Researcher: The target is a YkuS family protein from Eubacteriales, or possibly one domain of it. Its sequence is: MKRVGVEKSLQNVKTFLSNEGYDVVEFENNNSDIRNLDAVVVTGQSNNFLGMQNTTTKAPVISADGCTPEDIKNQLTNTFS

The binder is an antibody Fv, with VH and VL each numbered sequentially. It starts as: VH: QVQLVQSGAEVKKPGASVKVSCKASGYSLRFMNINWMRQAPGQGLEWMGWINLKDGETTYADKFQGRVTFTLDTSISTAYMELSRLRSDDTAVYYCARQDINLIDKSLRKWGQGTLVTVSS VL: DVVMTQSPLSLPVTLGQPASISCRSSQSLLDSYGFNYLHWYLQKPGQSPQLLIYLASRPFWGVPDRFSGSGSGTDFTLKISRVEAEDVGVYYCMQSLQSSLTFGQGTKLEIK

Co-folded model of the target and the binder:
Amino acid sequence: MKRVGVEKSLQNVKTFLSNEGYDVVEFENNNSDIRNLDAVVVTGQSNNFLGMQNTTTKAPVISADGCTPEDIKNQLTNTFS
Amino acid sequence: QVQLVQSGAEVKKPGASVKVSCKASGYSLRFMNINWMRQAPGQGLEWMGWINLKDGETTYADKFQGRVTFTLDTSISTAYMELSRLRSDDTAVYYCARQDINLIDKSLRKWGQGTLVTVSS
Amino acid sequence: DVVMTQSPLSLPVTLGQPASISCRSSQSLLDSYGFNYLHWYLQKPGQSPQLLIYLASRPFWGVPDRFSGSGSGTDFTLKISRVEAEDVGVYYCMQSLQSSLTFGQGTKLEIK
């Protein structure tokens, strides 16, 4: 099961991805434990964007700007294949 | 699962045009640019430009402006690169590569297999 | 356009020894958020380029731990801690800060 970090402000994305079978972890502007995430979804204008540069994680960072929850799922599928 | 498959090798005479295809397989193309590069024999990679697969917006490198045209057929998820008024120094392997614009890194994550275009008299 | 300059252009290495490749850009690749838009690719003989390192220091999926990237702004380095036979090929740095992408000249790594 893939673990996906989703910025707290993106509740619609969290709900959609949880229903699609992803293990969704919320996070805020902090150093939440993201070392075991397979991908991270943020808004491109949040302070969480700044926090991503300070991690050693290999997880790709996806901007939700202009995306539906289904767009995010499709990007995750492409990323994990 | 996501793949870029390019058309086969071409042999052309100087002054002709060539059209190389790049078929994208996989999920939604809304957030993808197809970038085109070429590599002359024994030389490095040279960027030619990109086309956005959602709306067909294009950007061309200055060197190729006026000679290259990128087009798109969304019904078959295929991007095309057409280079006109070919010269012998256009002999190269031409690559397409996927850039996911909703990833912050803007890297070229998947590349096509390359298409050899030979221009000779 | 941002000019990318690699050194060395030719890198003969003994198996099991370290290797280091430098890439310099004509302008800073660091954005206001602290990301360096610098990526490393390997083109093995007869193959298409493949992504190794993105955003200066982040290894791509499946890239062995012996590969590491470092640097910021205008100076970047790719290191291979112990060169293996499968590492032979041409290494390219590439910037994506601008929409017009540019590559370094390439560094050919060979086993001597």

Where does it sit?

Modeller: Along the target's Val61 to Ser63 strand and the neighbouring loops and helices. VH meets the strand and the helix around Gln75, while VL covers roughly Phe49 to Lys58. Every structure and binding effect discussed here is inferred by computation, not observed. Each step is compared with the parent sequence, meaning the best design so far.

Researcher: What does VH Leu103→Asn + VL Tyr33→Val do?

Modeller: It ranks worse. In the parent sequence, Leu103 in CDR-H3 rests against target Ile62, while Tyr33 in CDR-L1 lies against target Phe49 and Leu50 and hydrogen-bonds through its backbone to Gln53. The variant cannot be placed reliably. Lost hydrophobic contact is a plausible cause, at either position.

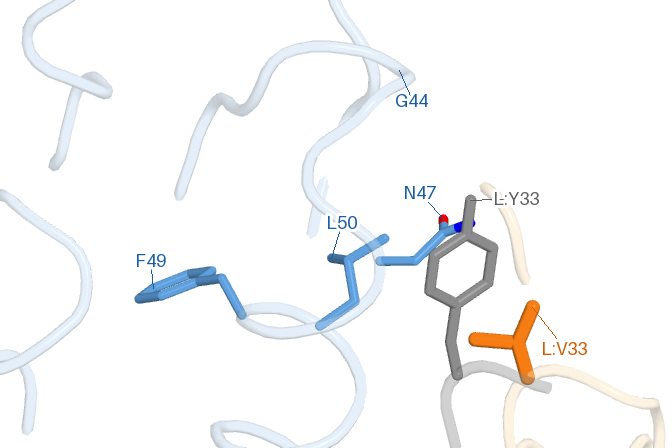
VL Tyr33→Val, with the old side chain gray, the new one orange and target residues, including Phe49 and Leu50, blue. These views use one predicted model apiece and draw its polar contacts as dashes; a bond that most other predictions lack is treated as absent in the text.

Researcher: And VH Asp100→Ser + VL Tyr54→Trp?

Modeller: That pair is predicted to weaken binding greatly. Asp100 in CDR-H3 hydrogen-bonds to target Gln75, and VL framework Tyr54 to the backbone of target Lys58. Serine is shorter and tryptophan bulkier, so either could disturb the fit, but the new contacts are uncertain.

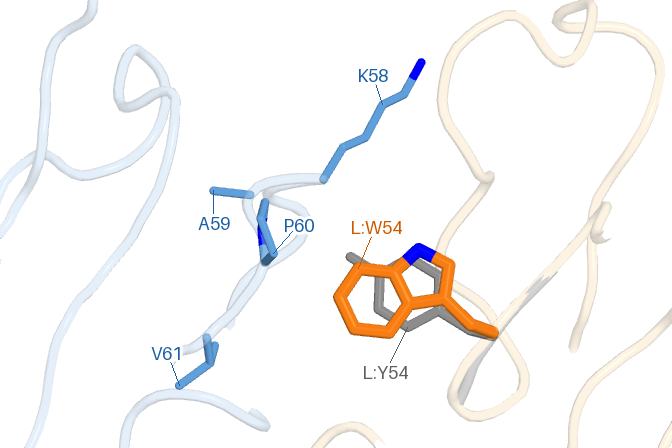
VL Tyr54→Trp, laid onto the earlier design's pose, beside target Lys58 to Val61.

Researcher: How about VL Tyr33→Phe + VL Gly34→Ala, both in CDR-L1?

Modeller: They rank about the same and are not kept. Phe33 leans on target Asn48 in place of the tyrosine's Phe49, Leu50 and Gln53 contacts. VL position 34 stays peripheral, grazing target Gly51 and Met52 instead of Gln53. The tyrosine hydroxyl appears dispensable in this pairing.

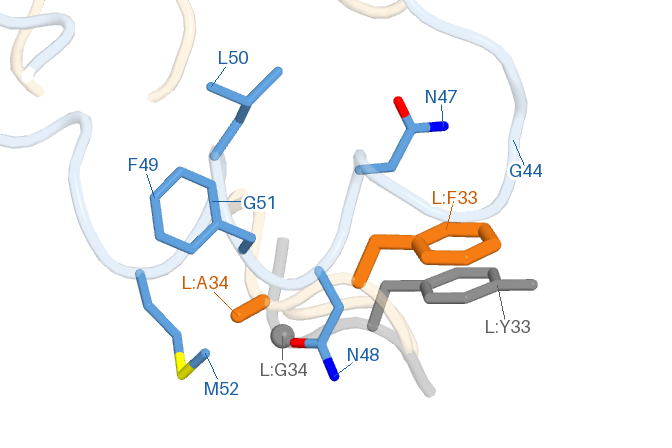
VL Tyr33→Phe + VL Gly34→Ala near target Asn47 to Met52.

Researcher: What comes of VH Ser28→Thr in CDR-H1?

Modeller: It is predicted to be harmless but brings no gain, so serine stays. Both small hydroxyl side chains sit against target Asn74, suggesting room for the extra methyl. Elsewhere, VL Tyr33 trades target Leu50 for Asn47, and VL Phe35 picks up Gly51.

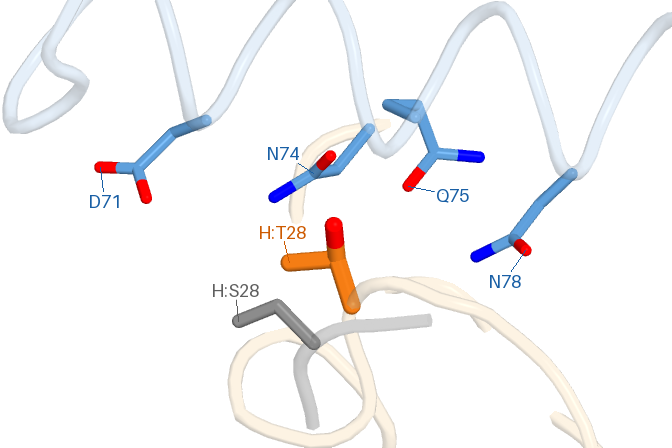
VH Ser28→Thr with target Asp71, Asn74, Gln75 and Asn78.

Researcher: The next step is VH Phe31→Arg + VH Arg109→Leu.

Modeller: It ranks far worse. Phe31 in CDR-H1 lies against target Cys67 and Asp71, whereas Arg109 in CDR-H3 only brushes target Pro60. Arginine might seem a natural partner for Asp71, but no dependable arrangement emerges to support that. Losing the ring may matter, although the mutations are not separated.

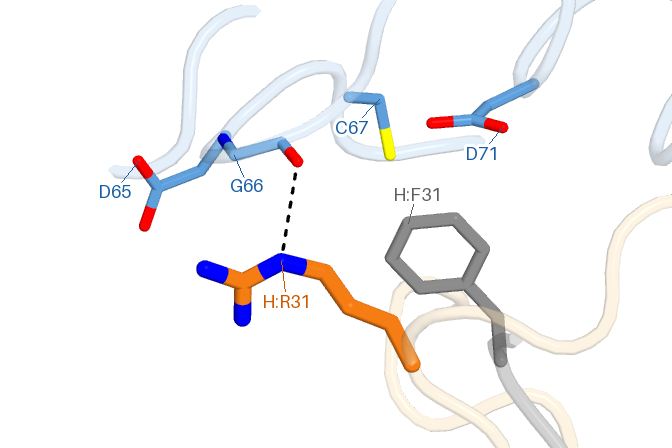
VH Phe31→Arg beside target Asp65, Gly66, Cys67 and Asp71.

Researcher: And VL Ser32→Met + VL Arg58→Leu?

Modeller: This step is predicted to weaken binding. Ser32 in CDR-L1 hardly reaches target Leu50, while Arg58 in CDR-L2 hydrogen-bonds to the backbone of target Met52. A leucine side chain cannot make that bond, which may contribute, though the variant's placement is unresolved.

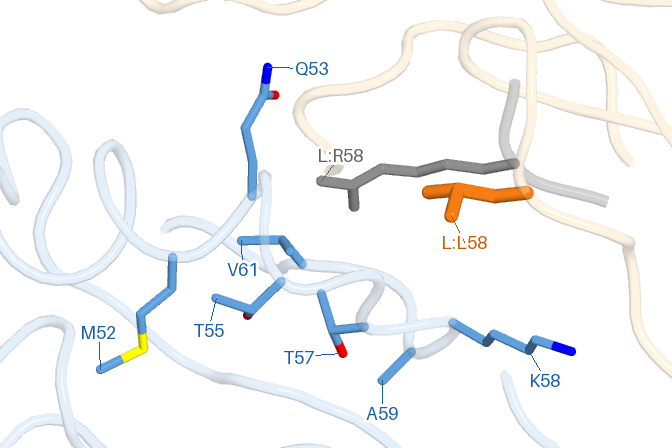
VL Arg58→Leu among target residues including Met52, Thr57 and Lys58.

Researcher: What about VH Arg98→Asn, at the base of CDR-H3?

Modeller: It is predicted to be very harmful. Arg98 only skims target Asn78, and the variant has no trustworthy model, so contacts do not explain the size of the drop. The arginine may help shape the loop.

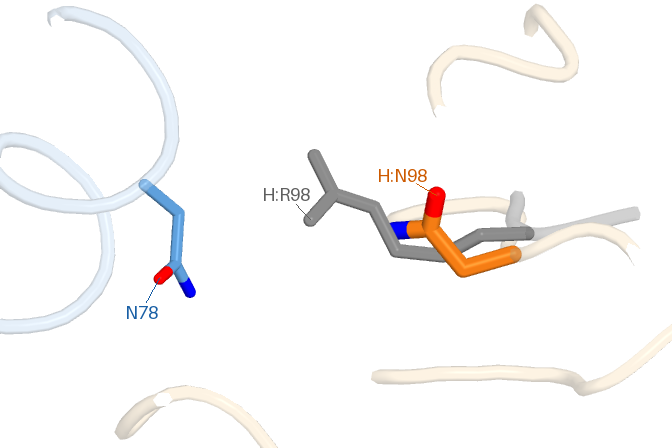
VH Arg98→Asn next to target Asn78.

Researcher: Does the charge reversal VH Asp55→Lys matter?

Modeller: The ranking is essentially unchanged, and the mutation is left behind. Neither side chain at this CDR-H2 position keeps a consistent contact with the target, which probably explains the tolerance.

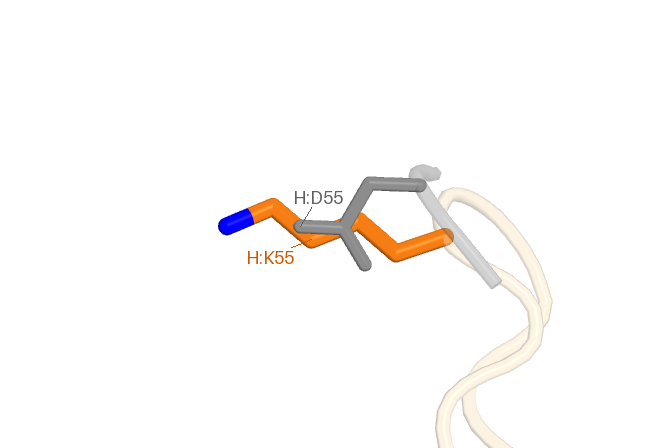
VH Asp55→Lys, with no target residue close enough to draw.

Researcher: What does VH Asp100→Ser do alone?

Modeller: It ranks far worse, so it is damaging even without the earlier VL tryptophan. Aspartate both touches and hydrogen-bonds to target Gln75. With serine the complex cannot be modelled confidently; I infer that it lacks the reach or charge this position needs.

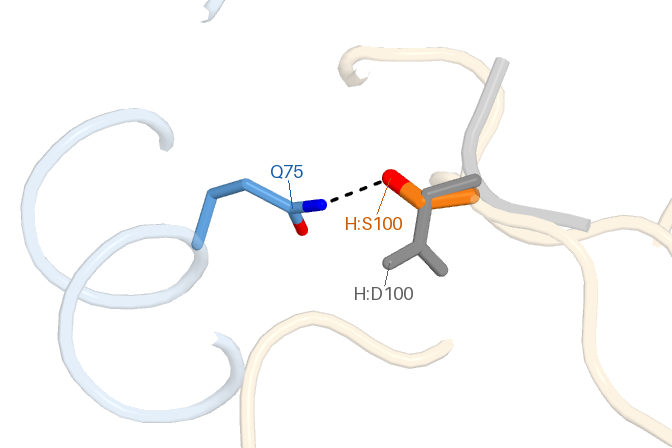
VH Asp100→Ser next to target Gln75.

Researcher: How does VH Arg30→Lys + VL Pro59→Gln fare?

Modeller: It is predicted to strengthen binding and becomes the parent sequence. Lys30 in CDR-H1 preserves arginine's salt bridge with target Asp71. Gln59 in CDR-L2 keeps proline's contact with target Lys58 and adds a hydrogen bond to it, which proline's side chain cannot offer. That bond is a plausible source of the gain, but neither mutation is assessed alone.

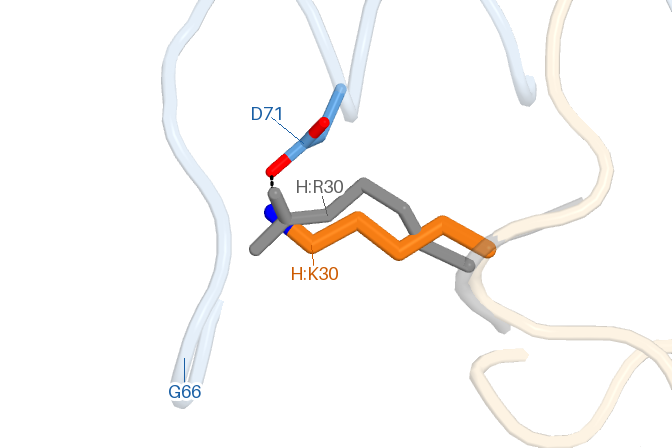
VH Arg30→Lys with target Gly66 and Asp71.

Researcher: What about VL Tyr54→Phe, in the framework?

Modeller: It ranks better and is carried forward. Tyrosine hydrogen-bonds to the backbone of target Lys58 and touches Pro60; phenylalanine gives up the bond and lies against both Ala59 and Pro60. VL Arg58 gains contact with target Thr57 and Lys58, while VL Tyr33 and Phe35 lose their hold on Gln53. Removing the hydroxyl seems to let the ring settle onto a small nonpolar patch.

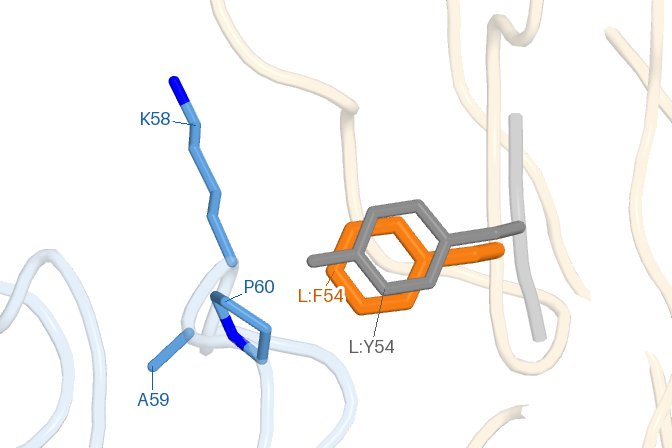
VL Tyr54→Phe beside target Lys58, Ala59 and Pro60.

Researcher: And VH Arg98→Ile + VH Asp100→Asn?

Modeller: Together they are predicted to weaken binding sharply. Arg98 now rests on target Asn78, whereas isoleucine makes no lasting contact. Asn100 retains the hydrogen bond to target Gln75 without the close packing. VH Met32 reaches Asn78, and VL Arg58 loses target Lys58. Either mutation could be responsible, since both positions are sensitive in earlier steps.

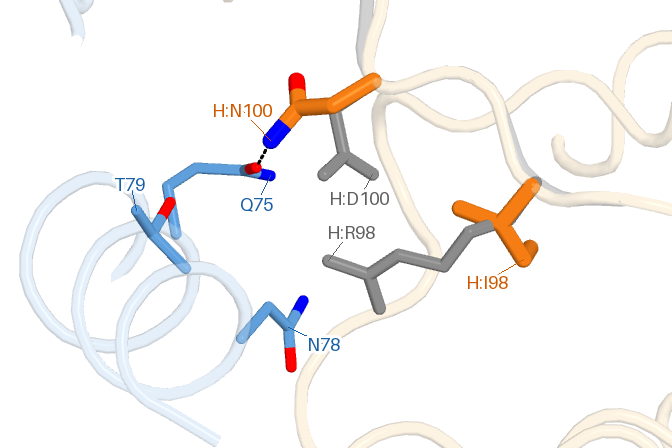
VH Arg98→Ile + VH Asp100→Asn with target Gln75, Asn78 and Thr79.

Researcher: What happens with VH Ser28→Asn + VL Phe54→Tyr?

Modeller: This step ranks far worse. Asn28 still meets target Asn74 but lacks the backbone hydrogen bond to Asn78 that serine now makes, and VH Tyr27 loses target Thr77. Tyr54 trades target Ala59 and Pro60 for its old bond to Lys58. The VL contacts with target Gln53 return, while VL Arg58 leaves Thr57 and Lys58. Undoing the phenylalanine probably explains some of the loss.

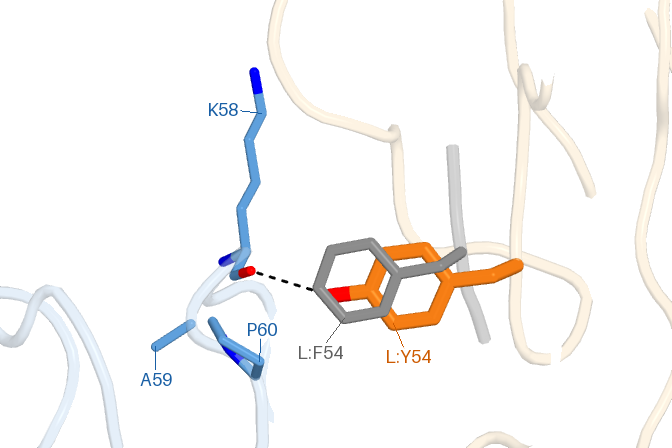
VL Phe54→Tyr beside target Lys58, Ala59 and Pro60.

Researcher: How about VL Arg58→Tyr?

Modeller: It is predicted to be strongly harmful. In the parent sequence, this arginine runs along target Thr57 and Lys58 and hydrogen-bonds to the backbone of Ala59. Tyrosine's contacts cannot be assigned reliably. A long, flexible, positive side chain likely suits backbone carbonyls here better than a rigid ring.

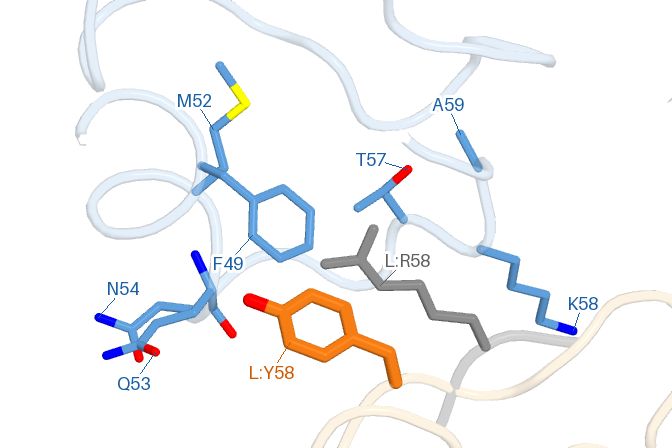
VL Arg58→Tyr among target residues including Thr57, Lys58 and Ala59.

Researcher: And VH Leu103→Trp + VH Ile104→Asn, in CDR-H3?

Modeller: The pair ranks much worse. Leu103 contacts target Ile62, while Ile104 sits against target Val61 and pairs with it backbone to backbone. The variant finds no convincing position. Tryptophan may crowd this hydrophobic strand, or asparagine may be too polar for it.

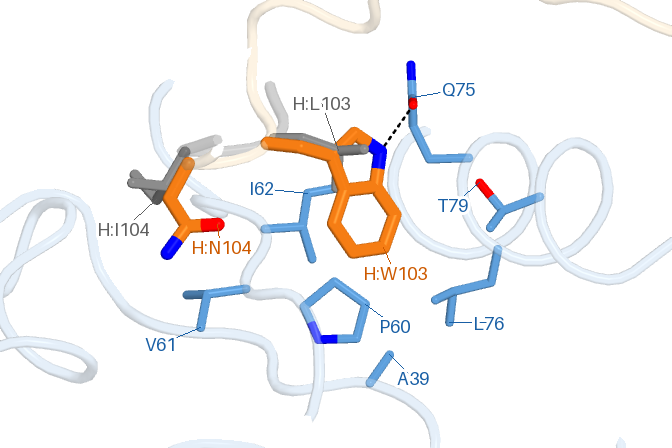
VH Leu103→Trp + VH Ile104→Asn with target residues including Val61, Ile62 and Gln75.

Researcher: What does VH Lys30→Phe + VL Phe54→Tyr give?

Modeller: Binding is predicted to weaken greatly. Phe30 cannot form lysine's salt bridge and only grazes target Asp71 and Asn74. Tyr54 again swaps its nonpolar contacts for the bond to target Lys58. VH Ser28 also loses target Asn74 and Asn78, and VH Asp100 its bond to Gln75. The missing charge probably matters, but the tyrosine is unfavorable by itself.

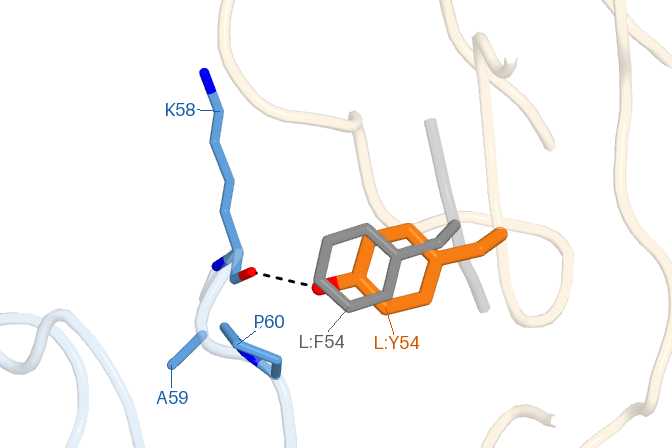
VL Phe54→Tyr with target Lys58 to Pro60.

Researcher: And VH Tyr27→Gln + VH Asn102→Leu?

Modeller: This step is predicted to be helpful, and both mutations enter the parent sequence. Gln27 in CDR-H1 keeps the contact with target Thr77 and adds a hydrogen bond. Leu102 in CDR-H3 preserves the backbone pairing with target Ser63, gives up asparagine's bond to Gln75 while still touching it, and reaches Cys67. VH Phe31 loses Cys67, and VH Lys30 sits less snugly against Asp71. The new bond, the nonpolar contact or both could account for the gain.

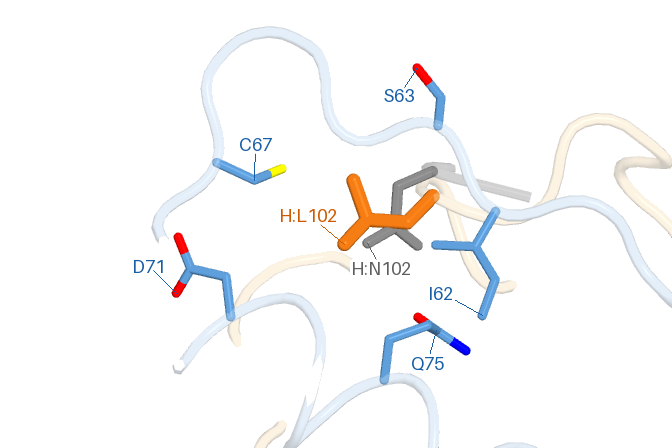
VH Asn102→Leu among target residues including Ser63, Cys67 and Gln75.

Researcher: What about VL Phe35→Ile + VL Arg58→Tyr?

Modeller: It ranks far worse. Phe35 in CDR-L1 spans target Asn47, Leu50, Gly51 and Val61, while isoleucine reaches only Leu50. Tyr58 keeps target Lys58 but loses Thr57 and arginine's bonds to the Leu50 and Ala59 backbones. The bonds from VH Gln27 and Arg98 to the target helix also go, as does VL Phe54's contact with Pro60. Tyr58 is already harmful alone in the predictions, so isoleucine's share is unclear.

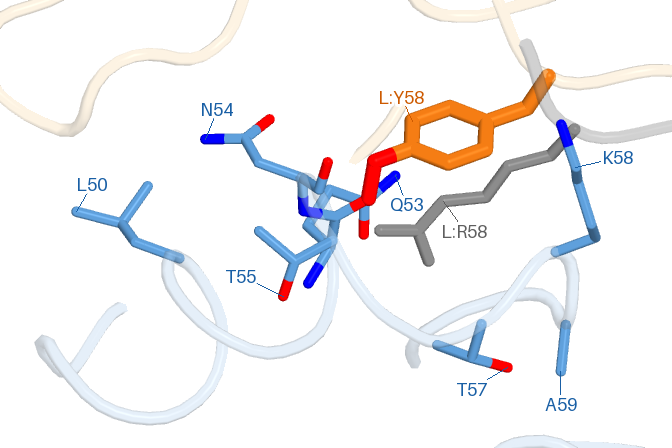
VL Arg58→Tyr with target residues including Leu50, Thr57, Lys58 and Ala59.

Researcher: Which design is best overall?

Modeller: The one carrying VH Tyr27→Gln + VH Arg30→Lys + VH Asn102→Leu + VL Tyr54→Phe + VL Pro59→Gln. It ranks far better than the start, and its interface is predicted with confidence. Its sequence is: VH: QVQLVQSGAEVKKPGASVKVSCKASGQSLKFMNINWMRQAPGQGLEWMGWINLKDGETTYADKFQGRVTFTLDTSISTAYMELSRLRSDDTAVYYCARQDILLIDKSLRKWGQGTLVTVSS VL: DVVMTQSPLSLPVTLGQPASISCRSSQSLLDSYGFNYLHWYLQKPGQSPQLLIFLASRQFWGVPDRFSGSGSGTDFTLKISRVEAEDVGVYYCMQSLQSSLTFGQGTKLEIK

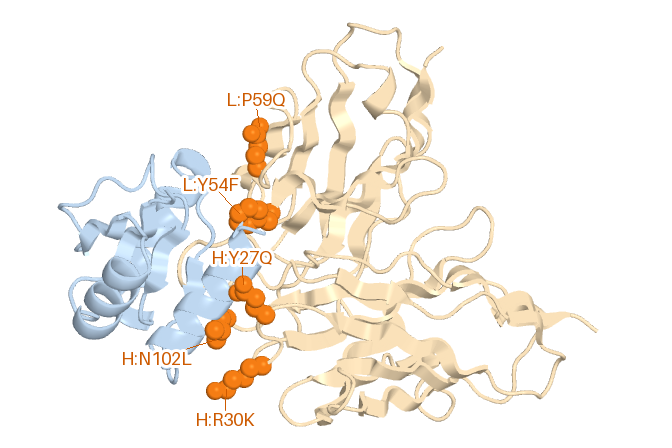
The whole final complex, with the target pale blue, the binder pale orange and side chains that differ from the start as orange spheres.

Researcher: So what does this target want from a binder?

Modeller: The predictions favor a CDR-H3 that pairs its backbone with target Val61 and Ser63 and carries aliphatic side chains at VH 102 to 104. Along the helix they favor polar partners: VH Asp100 for Gln75, Arg98 for Asn78, a positive residue at VH 30 for Asp71, and Gln27 for Thr77. In VL they favor Phe54 against target Ala59 and Pro60, Arg58 reaching backbone carbonyls, Gln59 bonding to target Lys58, and aromatic rings at VL 33 and 35.

The evidence is firmest for VH 98 and 100 and VL 54 and 58, where single mutations isolate the effect; the rest comes from pairs. The predictions argue against shortening VH Arg98 or Asp100, replacing VL Arg58 with a ring, or putting bulky and polar residues together at VH 103 and 104. They also disfavor the hydroxyl at VL 54, where a close nonpolar fit appears worth more than a hydrogen bond.